Reading the interface between a minibinder and a STAS domain protein

The starting design is an 81-residue minibinder that rests its first and third helices against a mostly helical patch of its target, a STAS domain-containing protein from Aliiroseovarius. Every structure and outcome here comes from computation, and no affinity has been measured.

Starting design: SGFELTKEDKRLFQEALDLIMDPPEPTEENLERVRRVLAMFRRVIRRMEDQGLEGSQLYREFVEHFARAEELFERFEEALA

Target: MVKSEYFPTSALLYQSLSGEIGLSQLGQLLPDLQDHPIPPGGYDALIDLSGATDIDCSFTGIATLVRARKARQKTHRPPNRIAIWAPGDLAFGTCRMLEQLSQGELVLDLAVVREEEEALAFLHRSERRLEILRDHLERAERNASAASA

Co-folded model of the target and the binder:
Amino acid sequence: MVKSEYFPTSALLYQSLSGEIGLSQLGQLLPDLQDHPIPPGGYDALIDLSGATDIDCSFTGIATLVRARKARQKTHRPPNRIAIWAPGDLAFGTCRMLEQLSQGELVLDLAVVREEEEALAFLHRSERRLEILRDHLERAERNASAASA
Amino acid sequence: SGFELTKEDKRLFQEALDLIMDPPEPTEENLERVRRVLAMFRRVIRRMEDQGLEGSQLYREFVEHFARAEELFERFEEALA
Repeated sequence: MVKSEYFPTSALLYQSLSGEIGLSQLGQLLPDLQDHPIPPGGYDALIDLSGATDIDCSFTGIATLVRARKARQKTHRPPNRIAIWAPGDLAFGTCRMLEQLSQGELVLDLAVVREEEEALAFLHRSERRLEILRDHLERAERNASAASA
Repeated sequence: SGFELTKEDKRLFQEALDLIMDPPEPTEENLERVRRVLAMFRRVIRRMEDQGLEGSQLYREFVEHFARAEELFERFEEALA
């Protein structure tokens, strides 16, 4: 299952991938905004793999994803930073391969980490827990909405 | 084990995907590109065999792509003949 939410006030794209992650979903590890205006300073992405129970992928599958994203960067602006929170061994190893194959190929900063605090630090956030971050993101959106009423 | 792909191996694998998935015109220049990719596959496959890795998923993937690159090379040679 993939759940995706963009927080425009904070310029942050959040994606949660849970359950068994197949080849058709690998593109969600390197997402970008398609239907939203991109702020002048850009945006970041957080990929939450804490609910992933399996990732069925191959070296060829990851290399293909990197190739596709390199071509896509010619016409679409990628996130400035992508933090992938992958606490499980299989998810971590898979995403480390993605990180290695992306190096020197893609224009973005990518970090693959086991702890949520590390993911948030990479995104230059002061929150130490994802639950707290989500509350702050939602509050910022509510405050922005109220100001425009 | 300690098997690792070099940076050049990874670059040539990306080149191999480009050639196999979207074959260019059969020119002498493009034939040479395929030749370089084939040399990489032979080298990497041999290294995996020397380390007893014939049972690995990575080995199977490389052998499969090597066969596809060989087919492409043969087609280019015939077109340029």

The binder's L5, F13, L58, E61 and F62 gather around the target's F59. Along helix 1, binder residues K10 to M21 stretch from the target's L101 past A63 to R67. On helix 3, the binder's E61 and H65 hydrogen-bond to the target's T60. Each round makes replacements in the working design, the best so far, and is compared with it.

What does F13W do to a helix 1 side chain that lies against the target's F59 and A63? Predicted binding is weaker, and no reliable pose emerges. The larger indole ring may not fit where phenylalanine does.

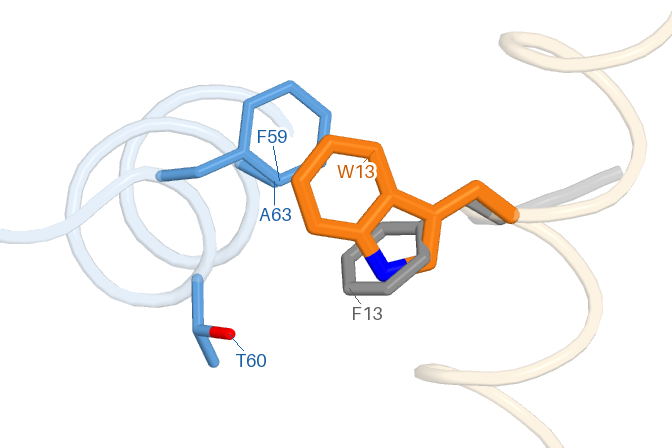
F13W overlaid on the earlier pose near target F59, T60 and A63, with the old side chain gray, the new one orange and target residues blue. Each close-up shows one of several predicted models, with close polar atoms joined by dashes; only those that persist from model to model count as bonds in the text.

How do L5I and Q14H fare, when the binder's loop residue L5 touches target F59 and its Q14 hydrogen-bonds to the backbone of target A63? The pair is predicted to be damaging. The complex cannot be modelled with confidence, and either replacement could be responsible.

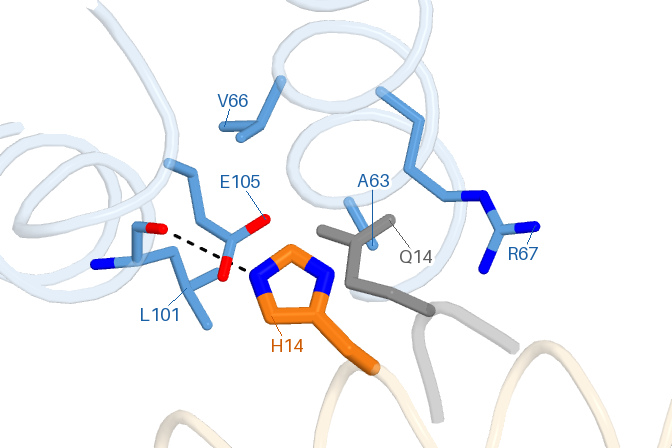
Q14H near target A63, V66, R67, L101 and E105.

What about L17M with E61K? The binder's L17 contacts target A63, while its E61 hydrogen-bonds to the target's F59 backbone and to T60. This is expected to reduce affinity, and the pose is uncertain. Lysine cannot accept hydrogen bonds as glutamate does, though methionine may also contribute.

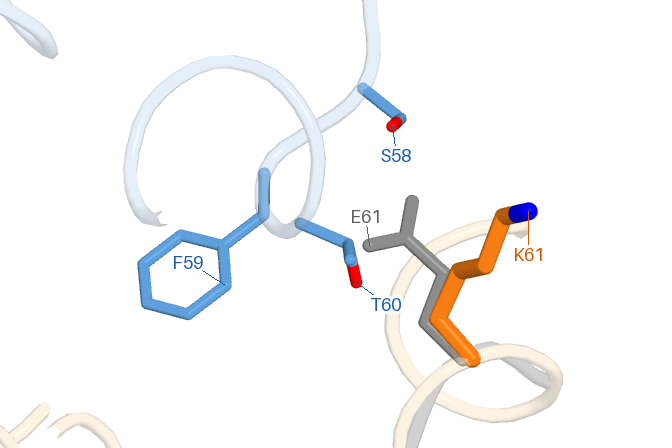
E61K overlaid on the earlier pose near target S58, F59 and T60.

What happens when Q14I alone removes the group bonding to the backbone of target A63? Predicted binding is much stronger, and this becomes the working design. Isoleucine packs against the target's V66 and E105, while the binder's F13 gains contact with target T60 and its D18 with target R67. Nonpolar packing here appears to be worth more than the hydrogen bond.

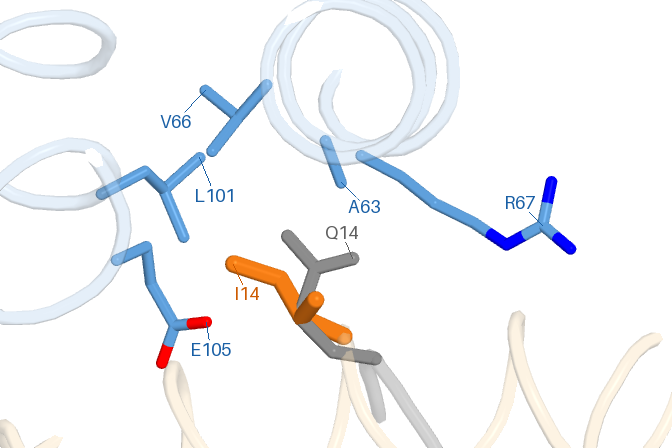
Q14I near target A63, V66, R67, L101 and E105.

Does H65N matter, given the helix 3 histidine's hydrogen bond to target T60? It is predicted to be advantageous and is carried forward. Asparagine bonds to the same residue, so the contacts do not explain the gain. Its smaller amide may simply fit more easily.

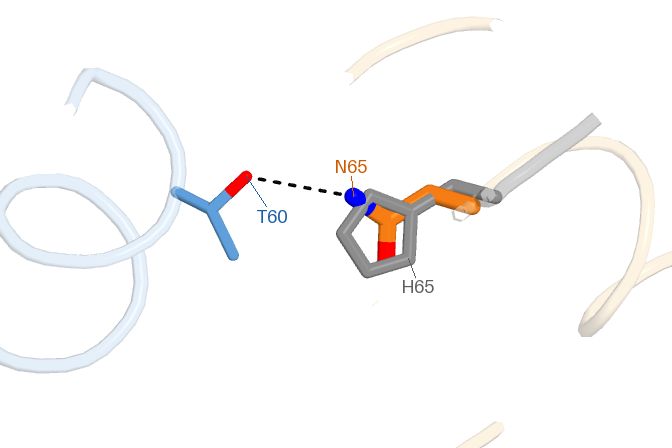
H65N beside target T60.

What comes of K10R, where the lysine now hydrogen-bonds to target Q100 and touches L101? It is predicted to be tolerated, with little change, and the working design keeps lysine. Arginine bonds to the backbone of target Q100 and lies against Q100 and L101. The two long, positive side chains seem to do similar jobs.

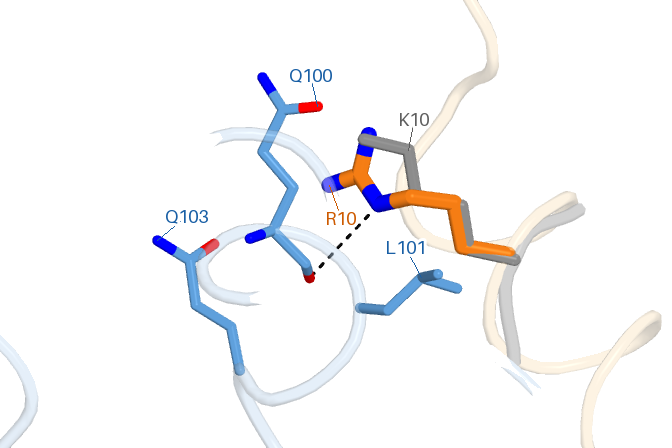
K10R near target Q100, L101 and Q103.

How does helix 3 respond to L58E with E61V? The binder's L58 leans on target F59, and its E61 packs against target S58 and F59 while bonding to F59 and T60. Predicted binding is much weaker, and the binder shifts. The new glutamate bonds to target S58, but valine only grazes target L23, T60 and T64. The binder's F13 leaves target F59, and its K10 moves there from target Q100 and L101. Losing both a nonpolar contact and a cluster of hydrogen bonds probably unseats the helix.

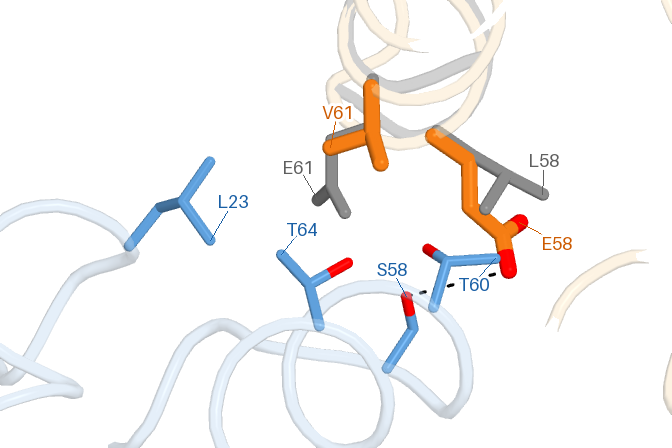
L58E and E61V near target L23, S58, T60 and T64, with the old binder overlaid on the new pose.

What does E61R do alone to the position bonded to the target's F59 backbone and T60? It is expected to reduce affinity sharply, leaving no dependable pose. Backbone NH groups and a threonine hydroxyl can donate hydrogen bonds to a carboxylate, and arginine cannot accept them. That reading also fits the lysine and valine variants.

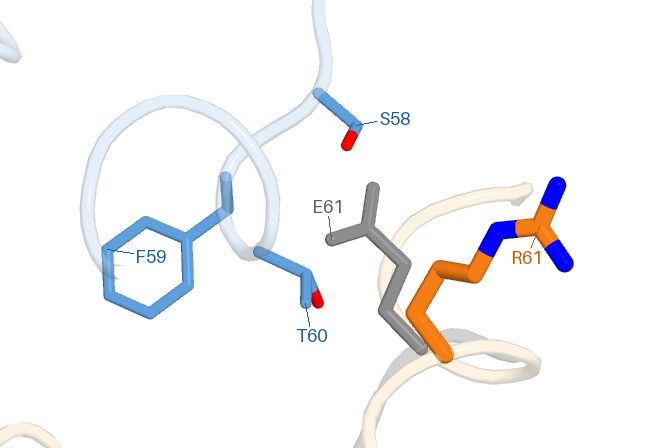
E61R overlaid on the earlier pose near target S58, F59 and T60.

What follows from F13L with F62G? Both binder rings touch target F59, and the binder's F13 also meets target T60 and A63. The pair is predicted to be severely damaging, with no trustworthy placement. Removing two rings likely hollows out the packing, and glycine may loosen helix 3, but their shares cannot be separated.

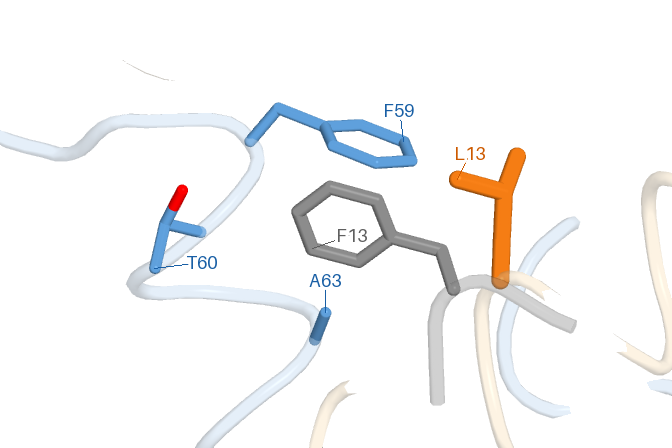
F13L overlaid on the earlier pose near target F59, T60 and A63.

How do R11K and D18W fare on helix 1, where R11 only brushes target E105 and D18 forms a salt bridge with target R67? Predicted binding is far weaker, and the pose is unresolved. Trading the salt bridge for a bulky ring is the likelier cause, though neither replacement is tested alone.

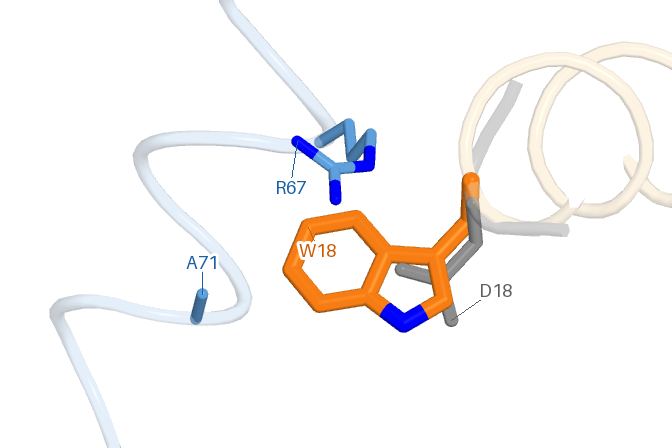
D18W overlaid on the earlier pose near target R67 and A71.

What does L5V change for the loop leucine touching target F59? Predicted binding stays about the same, and leucine is retained. Valine still reaches target F59, which suggests that a shorter nonpolar side chain suffices.

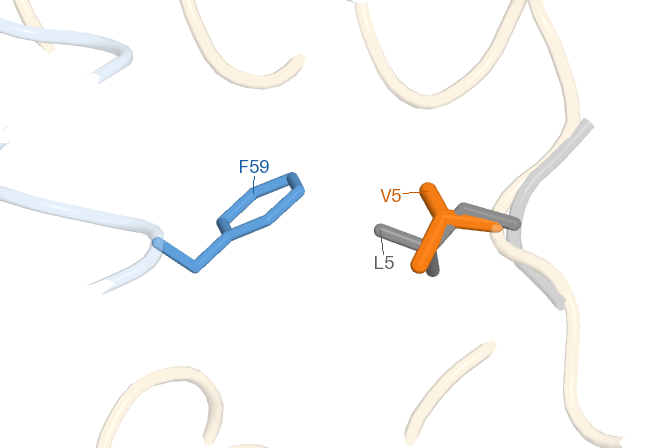
L5V beside target F59.

What about I14N with N65M? The binder's I14 sits against target V66, L101 and E105, and its N65 bonds to target T60. A large drop in affinity is expected, and no confident pose is found. One replacement puts a polar group on a largely nonpolar patch, the other removes a hydrogen-bonding amide, and either could explain the loss.

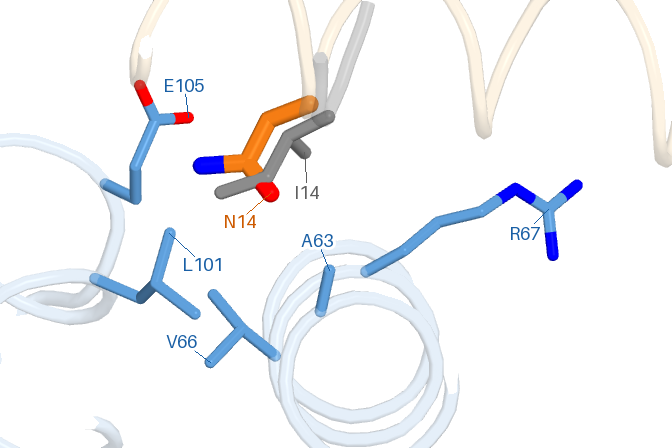
I14N overlaid on the earlier pose near target A63, V66, L101 and E105.

How does L17Y affect the helix 1 leucine resting on target A63 and T64? It is predicted to be strongly damaging, and the binder has no convincing placement. The helices probably lie too close here for a tyrosine ring.

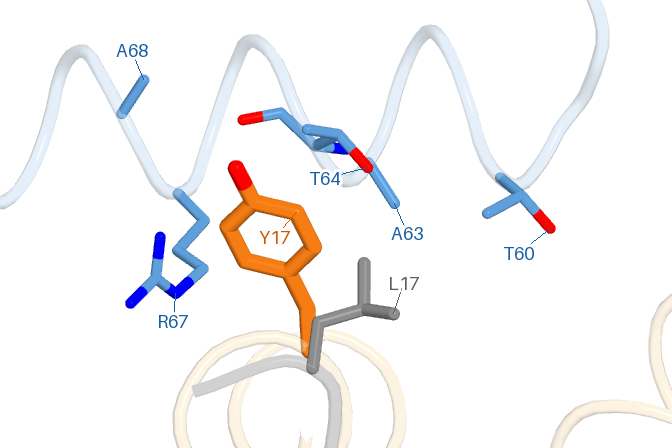
L17Y overlaid on the earlier pose near target T60, A63, T64 and R67.

What if L17S and N65S replace that same leucine and the asparagine bonded to target T60? Predicted binding is much weaker, again without a reliable pose. Serine may leave a gap at 17 or fall short of its partner at 65, and the pair does not show which matters.

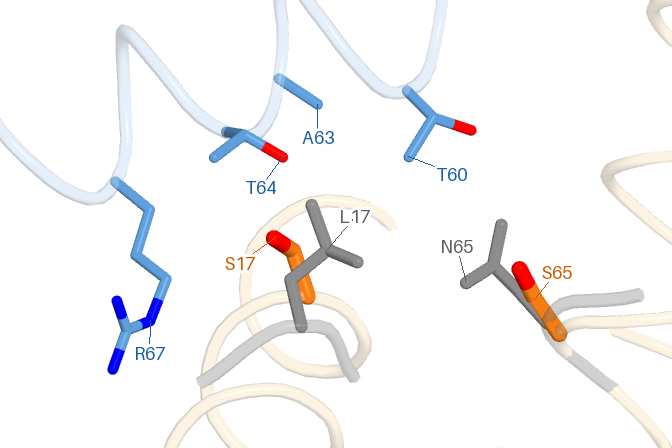
L17S and N65S overlaid on the earlier pose near target T60, A63, T64 and R67.

What do K7R and K10Y do near the start of helix 1? The binder's K7 scarcely reaches target Q103, while its K10 bonds to target Q100 and touches L101. Together they are expected to enhance affinity, and both enter the working design. Arginine hydrogen-bonds to target Q103 and to Q100, including its backbone. Tyrosine packs against target F59, Q100 and L101, and the binder's L17 gains contacts with target T60 and R67. Arginine seems to take over the polar role while the ring covers nonpolar surface, but neither can be credited alone.

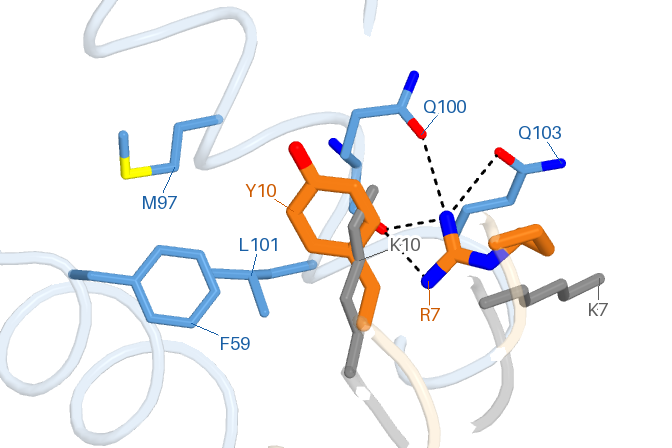
K7R and K10Y near target F59, M97, Q100, L101 and Q103.

How do Q57W and L58F fare on helix 3, where Q57 skims target C57 and S58, and L58 contacts target F59? They are predicted to be highly damaging, with no credible pose, and are not kept. Two added rings may crowd this edge of the site.

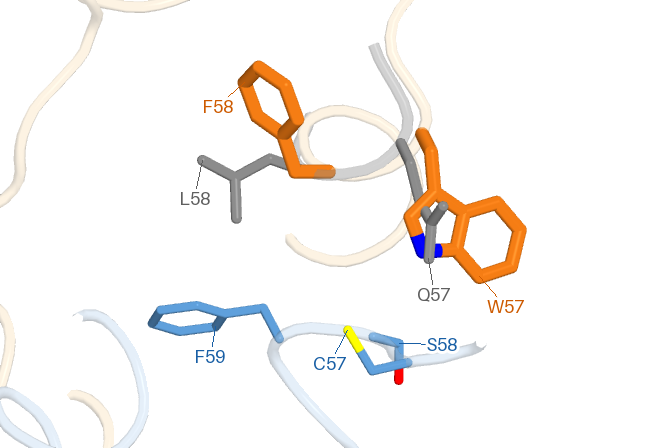
Q57W and L58F overlaid on the earlier pose near target C57, S58 and F59.

The best design overall carries K7R, K10Y, Q14I and H65N. Its modelled interface is confident, and its predicted binding is much stronger than that of the starting design.

Final design: SGFELTREDYRLFIEALDLIMDPPEPTEENLERVRRVLAMFRRVIRRMEDQGLEGSQLYREFVENFARAEELFERFEEALA

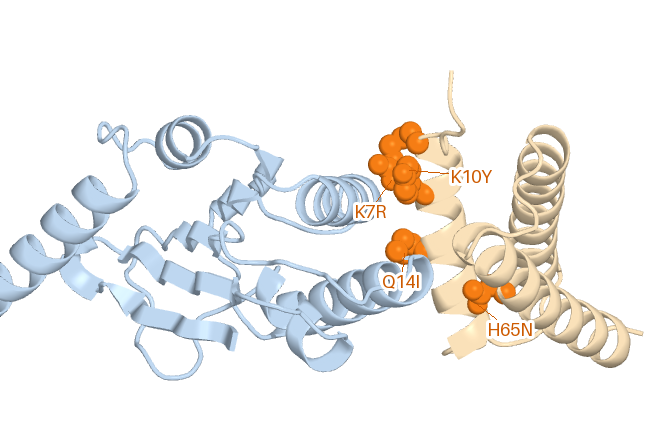
The whole final complex, with the target pale blue, the binder pale orange and side chains that differ from the start as orange spheres.

The predictions favor a close nonpolar fit around the target's F59 and A63, made by the binder's F13, L17, L58 and F62, with leucine or valine at 5. They favor isoleucine at binder position 14, facing target V66 and L101. Around this core they favor glutamate at 61 for the target's F59 backbone and T60, asparagine at 65 for T60, and aspartate at 18 opposite target R67. The binder's R7 and Y10, supported only as a pair, extend the interface over target Q100, L101 and Q103.

The clearest things the predictions disfavor are larger rings at binder positions 13 and 17 and arginine in place of the glutamate at 61. Paired replacements also caution, less directly, against shrinking the nonpolar core or making it polar, giving up the salt bridge, and adding bulk at binder positions 57 and 58.